# Tuning a minibinder against an Ani s 5-like protein

The starting design is a 71-residue minibinder with four strands and a short final helix. Its first strand pairs with a target strand at the target's Leu14, while a broad set of hydrophobic side chains rests against the target's helices. That target is the SXP/RAL-2 family protein Ani s 5-like cation-binding domain-containing protein from Strongyloidea.

Target sequence: MIKMFRGYSLLFQLNITEKGELVSFLSDWYNGRIKKPENKAEIVELIKEKLPTVYEKIDNLNTTFYGKFLQLKPETQELLRSWRDKAVSLEGETPAESAAKRLQFLRDVALSVQTMNNETKEDIRSQFPTAVNLTEGFGFTVLTTMAMIVQKIMESFRAIGTTIATPQDCAVPLD

Starting binder: DDDDEDGETYFVIFFFDNDDDGSLLLIVLIARKLKKGLRVNVFIFYQDPNGKQTVIPKTITFSNAQLAEIQ

Modelled complex:
Amino acid sequence: MIKMFRGYSLLFQLNITEKGELVSFLSDWYNGRIKKPENKAEIVELIKEKLPTVYEKIDNLNTTFYGKFLQLKPETQELLRSWRDKAVSLEGETPAESAAKRLQFLRDVALSVQTMNNETKEDIRSQFPTAVNLTEGFGFTVLTTMAMIVQKIMESFRAIGTTIATPQDCAVPLD
Amino acid sequence: DDDDEDGETYFVIFFFDNDDDGSLLLIVLIARKLKKGLRVNVFIFYQDPNGKQTVIPKTITFSNAQLAEIQ
């Protein structure tokens, strides 16, 4: 759950430094230079080491989120809490189905933000302008397209959940 | 052709940790806005319960019409 929510918060426009970090990270991983992370803490340290500028963006969001949340009107806070509670309660029969349900919920939330009344939307925008702006215009298109891609990937892994995926076995049907 | 890639670039990471068997799935998506669509580079990093790593790179390009259909 928290990983899916953090994945949504990582939708950033990339600058040249961030692109360079990403290319280097993918090269290291593809060439087998990345030590296997054994737990969530080691994954976080890997991101901090290989994607330091992206890590700083994530860390800043994490450290400021609660203070910003508390500045929202009580009604808005309750709405966001209801979304968190719904997301946490989503369960499928497999980990892949659980992830798929949570990704669909993320898309539903983005659509809700896009279409909600202006008073609530502007309350959220006052504290989380990037999140609201991403639900409008091309950012929404990117979000929904990426969510669909991830959902298709997770469905493929659900079908072969106990077997090792290969390049041929992990197809993304996006025609 | 190369110049069509000067648009906005978006980055998304998804982590999926299976606590039951210790497998890990990392999905990195890099989306570039094109004048006539969207190009998405997908990198799937899978580590099975035995520690075997698989990396699957994929590039998917969507036309504006295909993007509208997804919406």

Every structure and outcome here is computed, so the rankings reflect predicted interfaces rather than measured affinities. All mutations are in the binder, and each mutant is built from, and compared with, the best design so far.

1. What does Ile13→Asn/Leu67→Ser do? It is expected to reduce affinity greatly, so the starting design stays. Ile13, on the first strand, only grazes the target's Leu51, and Leu67, on the helix, rests on target Thr141. With both made polar, the binder cannot be placed reliably. Lost hydrophobic packing is a plausible cause, but there are no dependable new contacts to examine.

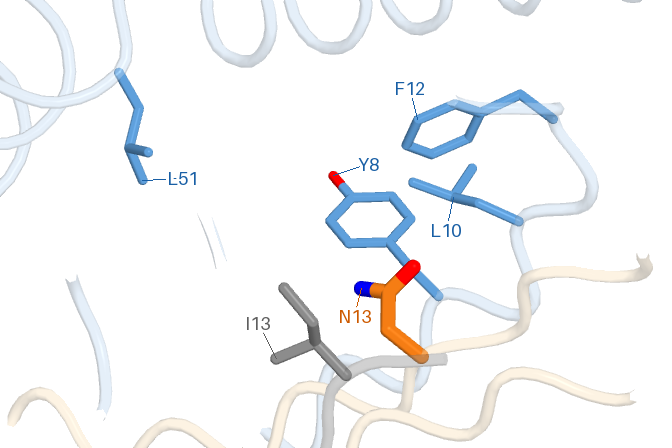
Ile13→Asn, with the old side chain in gray, the new one in orange, and target residues Tyr8, Leu10, Phe12 and Leu51 in blue. In every panel, a dashed line is a polar contact in that particular model; the text follows the consensus of the predictions, so the two can differ.

2. How does Val12→Gly/Arg32→Thr/Val55→Phe fare? This mutant is expected to enhance affinity and becomes the best design so far. Gly12 gives up most of valine's contact with target Met146, but the binder shifts and its Ile13 gains a backbone hydrogen bond to target Leu10. Removing the side chain may let the strands pair more closely. Phe55 keeps valine's contact with target Tyr30, and position 32 has no stable partner before or after.

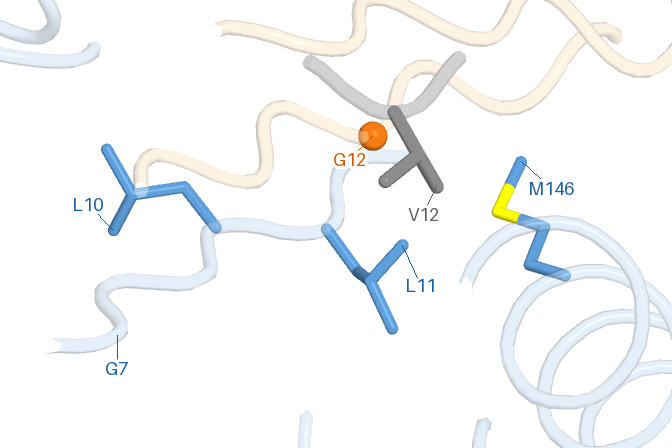
Val12→Gly beside the target's Leu10, Leu11 and Met146.

3. What comes of Phe11→Leu/Ile70→Leu? Affinity is expected to rise, and both mutations are carried forward. Leu11 retains the backbone hydrogen bond to target Phe12 and the contacts with target Leu14 and Leu22, adding packing against Phe12 and Val54. The smaller side chain may fit this hydrophobic pocket more comfortably. On the helix, Leu70 keeps target Met148 but releases Thr144 and Thr145.

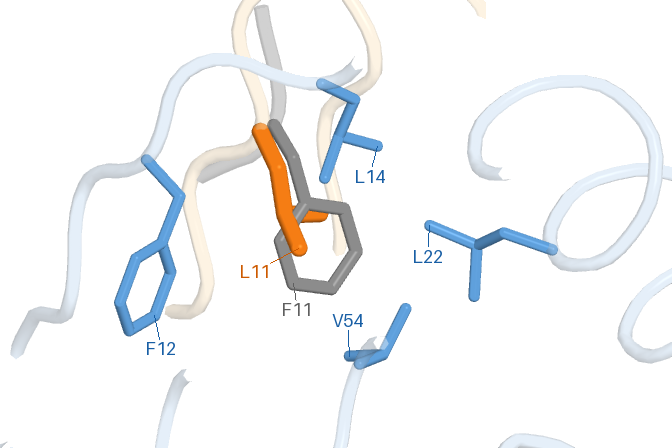
Phe11→Leu among the target's Phe12, Leu14, Leu22 and Val54.

4. Where does Phe14→Glu/Leu67→Gly rank? Far lower: it is expected to reduce affinity sharply and is dropped. Glu14 hydrogen-bonds to target Ser9, but loses the ring's contact with target Leu11 and puts a charge against nonpolar Val150, probably at a cost. Gly67 loses target Thr141 and may also loosen the binder's helix.

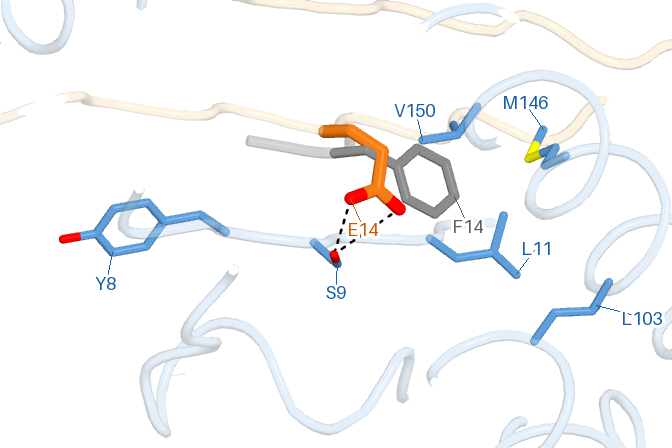
Phe14→Glu with the target's Ser9, Leu11 and Val150.

5. What is the effect of Leu25→Tyr/Leu70→Phe? Predicted affinity is essentially unchanged, and neither mutation is kept. Tyr25, on the second strand, reaches beyond target Met154 to Pro95 and Phe157, while Phe70 adds target Thr145. However, the binder's Ile60 loses target Leu174, which may offset what the larger rings provide.

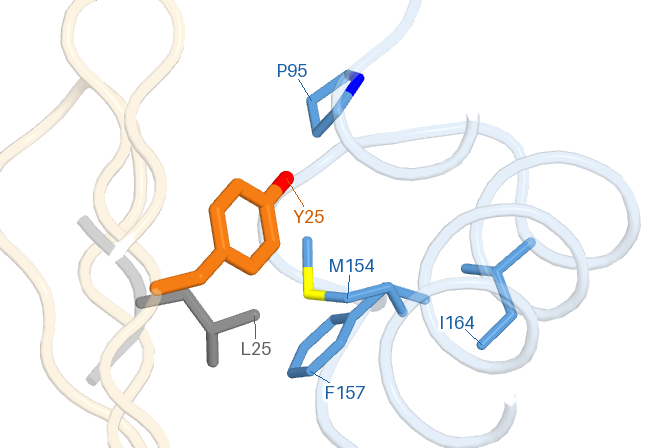
Leu25→Tyr near the target's Pro95, Met154 and Phe157.

6. How does Leu11→Phe/Leu29→Met/Pro57→Glu compare? The combination is expected to reduce affinity and is set aside. Phe11 loses the backbone bond to target Phe12 and the contact with Val54. Met29 touches target Met146 and Ile149 just as leucine does, whereas Glu57, on the fourth strand, abandons proline's contact with target Tyr30. A salt bridge between binder Glu5 and target Lys19 also disappears.

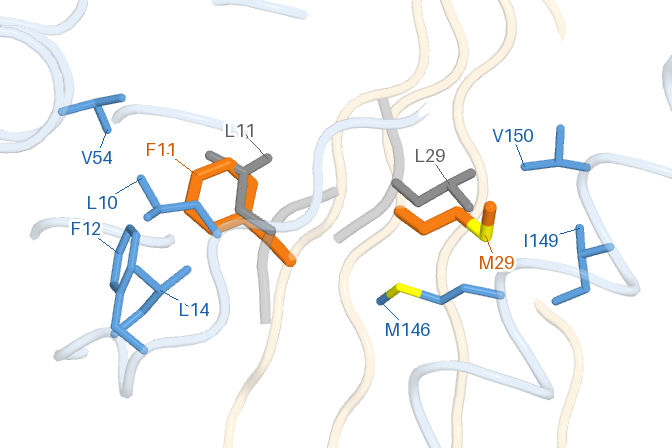
Leu11→Phe/Leu29→Met with the target's Phe12, Leu14, Val54, Met146 and Ile149.

7. What happens with Ile13→Lys/Phe55→Lys/Leu67→Lys? A large drop in affinity is expected, so the best design so far stands. The binder shifts, losing the backbone bonds from position 13 to target Leu10 and from its Thr9 to target Leu14. Lys55 keeps target Tyr30 but loses Trp29, while Lys67 still reaches target Thr141. Disrupted strand pairing probably contributes.

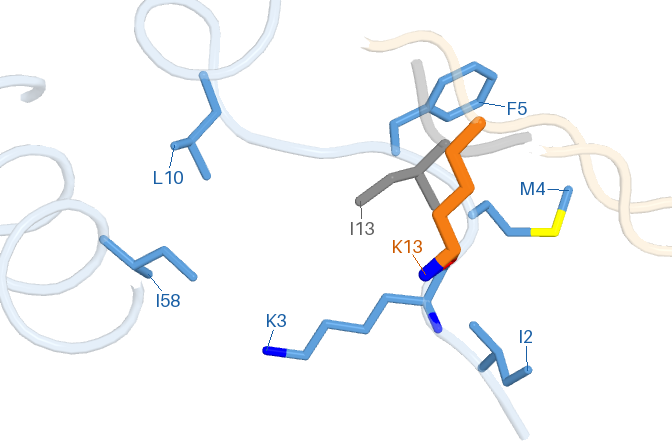
Ile13→Lys near the target's Ile2, Lys3 and Leu10.

8. What does Leu11→Phe/Asn18→Phe/Thr32→Arg bring? It is expected to reduce affinity and goes no further. Phe11 keeps leucine's contacts this time, and Phe18 gains packing against the target's Pro95, Met154 and Arg158. But Arg32 replaces threonine's hydrogen bond to target Lys19 with a nearby positive charge, and binder Glu5 loses its salt bridge to that lysine. Repulsion may outweigh the added packing.

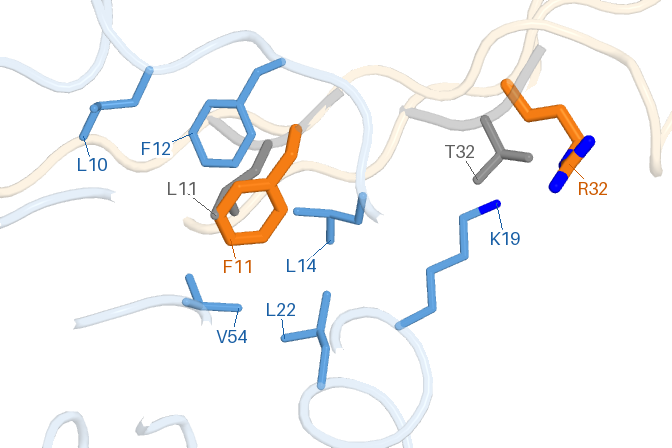
Leu11→Phe/Thr32→Arg with the target's Phe12, Leu14, Lys19 and Leu22.

9. How does the design respond to Ile30→Arg/Phe55→His? Predicted affinity falls, and the pair is discarded. Arg30 still touches target Leu22, though it brings a charge toward a nonpolar partner. His55 leaves the target's Trp29 and Tyr30 for Lys36, suggesting that the smaller, more polar ring suits this aromatic patch less well.

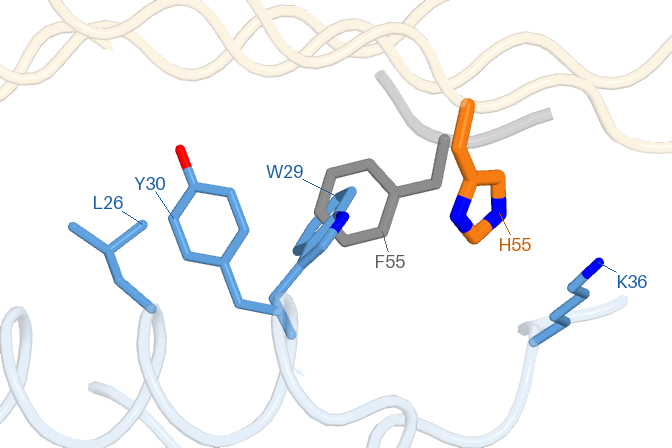
Phe55→His beside the target's Trp29, Tyr30 and Lys36.

10. What about Thr9→His/Leu24→Trp/Ile60→Leu? Together they are expected to enhance affinity, making this the best design so far. His9 preserves the backbone bond to target Leu14 and adds contact with Ile16. Where Leu24 only brushes target Lys40, Trp24 lies against target Glu38 and Ile43 and hydrogen-bonds to the Glu38 backbone. Leu60 keeps target Leu174 and trades Pro173 for Ile149 and Val172. Any of the three could account for the gain.

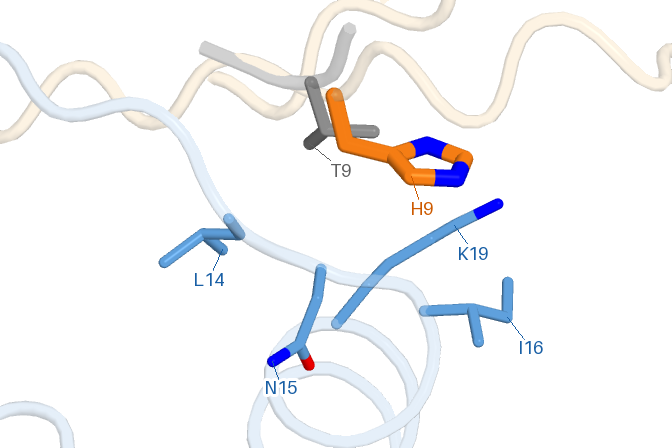
Thr9→His alongside the target's Leu14, Ile16 and Lys19.

11. Where does Gln53→Arg/Pro57→Glu/Phe62→Leu land? It is expected to reduce affinity substantially and is not kept. All three sites lie on the fourth strand. Arg53 loses glutamine's hydrogen bond to the target's Pro37 backbone and sets a positive charge beside target Lys36. Glu57 again loses target Tyr30, and Leu62 seems too small to replace the ring's packing against target Thr145, Met148 and Ile149.

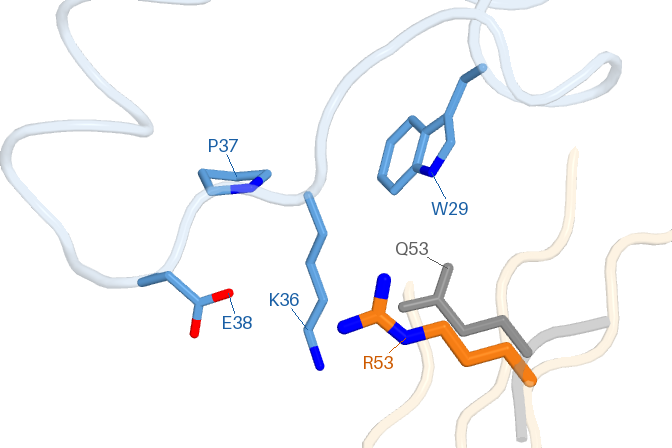
Gln53→Arg near the target's Lys36, Pro37 and Glu38.

12. What follows from Thr32→Trp/Tyr46→Phe? Much weaker binding is predicted, so both mutations are dropped. Tyr46, on the third strand, hydrogen-bonds to the backbone of target Ile164 and touches Phe157, Ile164 and Ala165. Phenylalanine lacks the hydroxyl and retains only Phe157. That offers a likely explanation, although bulky Trp32, which finds no lasting target contact, may share the responsibility.

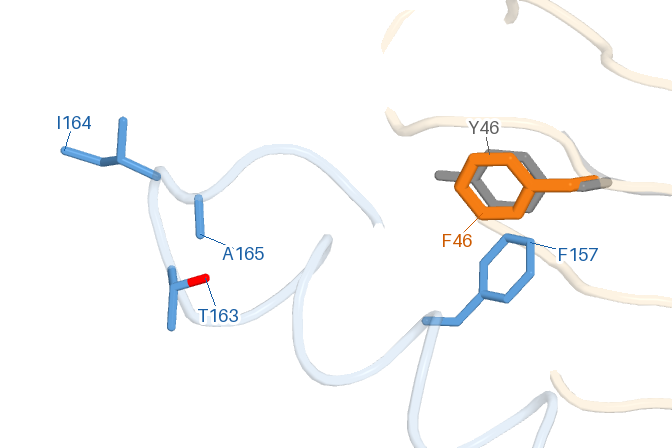
Tyr46→Phe with the target's Phe157, Ile164 and Ala165.

13. How does His9→Thr/Phe45→Asp/Gln71→Asn perform? This mutant is expected to reduce affinity greatly and is left behind. Asp45 loses target Leu26 and places a carboxylate against Trp29, probably a poor exchange for an aromatic ring. Thr9 and Asn71 keep their hydrogen bonds to target Leu14 and Thr144, but give up target Ile16 and Phe140, respectively.

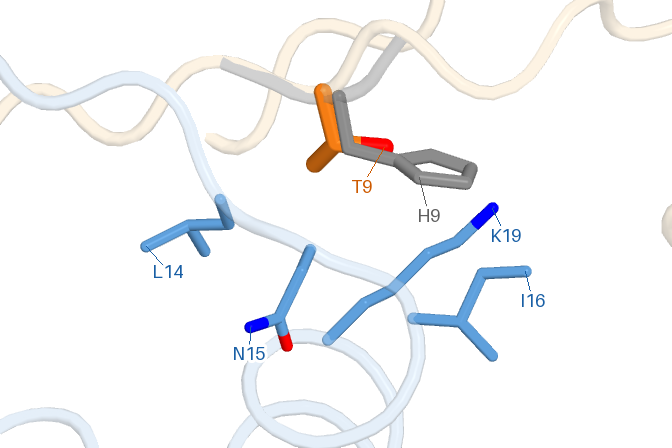
His9→Thr alongside the target's Leu14, Ile16 and Lys19.

14. What does Phe14→Asn/Phe62→Tyr change? Lower affinity is expected, and the best design so far holds. Like glutamate earlier, Asn14 hydrogen-bonds to target Ser9 while losing target Leu11, again suggesting that a polar bond does not replace the ring's packing. Tyr62 keeps target Thr145 and Ile149 but loses Met148.

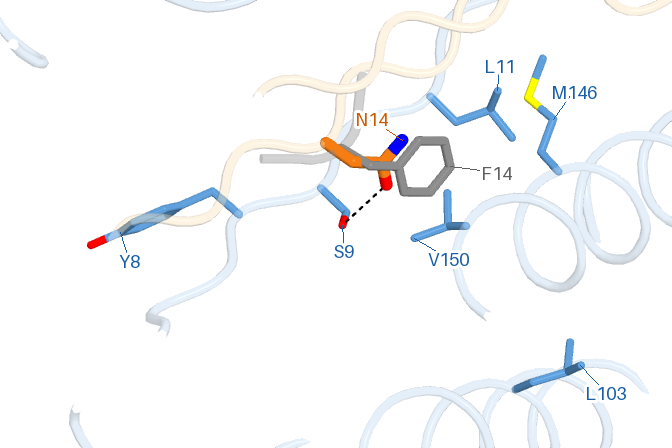
Phe14→Asn with the target's Ser9, Leu11 and Val150.

15. What results from Gly12→Ala/Leu26→Asn/Phe45→Tyr? The set is expected to reduce affinity steeply and is not adopted. Asn26 loses leucine's contact with target Trp29, whereas Tyr45 keeps the target's Leu26 and Trp29. Ala12 presses against target Met146, and further along that strand, binder Phe15 loses target Lys40 and Ile43. The added methyl may displace the strand, but its effect cannot be separated from the others.

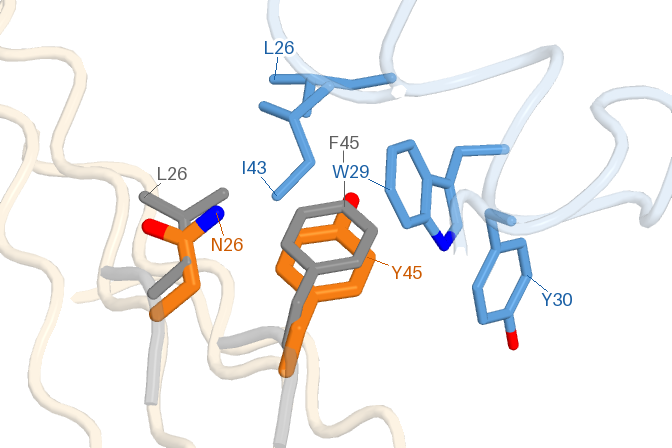
Phe45→Tyr/Leu26→Asn near the target's Leu26, Trp29, Tyr30 and Ile43.

The best design overall is mutant 10, which ranks far above the start in predicted binding and carries Thr9→His/Phe11→Leu/Val12→Gly/Leu24→Trp/Arg32→Thr/Val55→Phe/Ile60→Leu/Ile70→Leu.

Final binder: DDDDEDGEHYLGIFFFDNDDDGSWLLIVLIATKLKKGLRVNVFIFYQDPNGKQTFIPKTLTFSNAQLAELQ

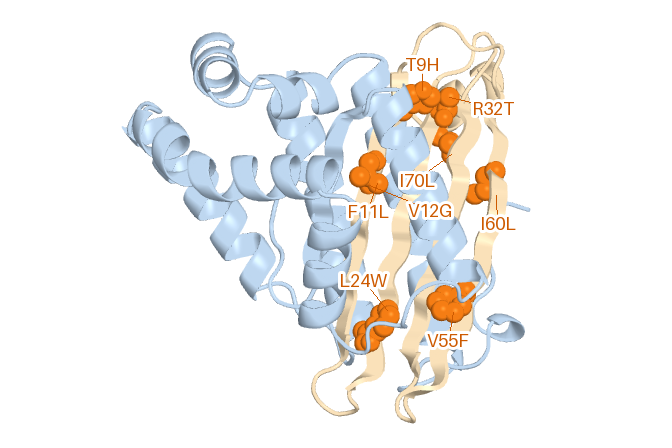
The final complex, with the target in pale blue, the binder in pale orange, and side chains that differ from the start as orange spheres.

Because the mutations come in groups, the preferences at individual positions remain inferences. The predictions favor a binder whose first strand pairs closely with the target, with backbone bonds from positions 9, 11, 13 and 15 to the target's Leu14, Phe12, Leu10 and Tyr8. The preferred version of this strand has histidine at 9, leucine at 11, glycine at 12 and hydrophobic residues at 13 and 14.

Around it, the predictions favor nonpolar cover for the target's helices: binder Leu26, Phe45 and Phe55 around target Trp29, Leu60 and Phe62 against target Ile149, and Leu67 on target Thr141. They also favor side chains that hydrogen-bond to the backbone of target loops, as binder Trp24, Tyr46 and Gln53 do. They argue against charged or small polar residues at the hydrophobic sites, against removing the Tyr46 hydroxyl, and against adding positive charge at binder positions 32 and 53, beside the target's Lys19 and Lys36.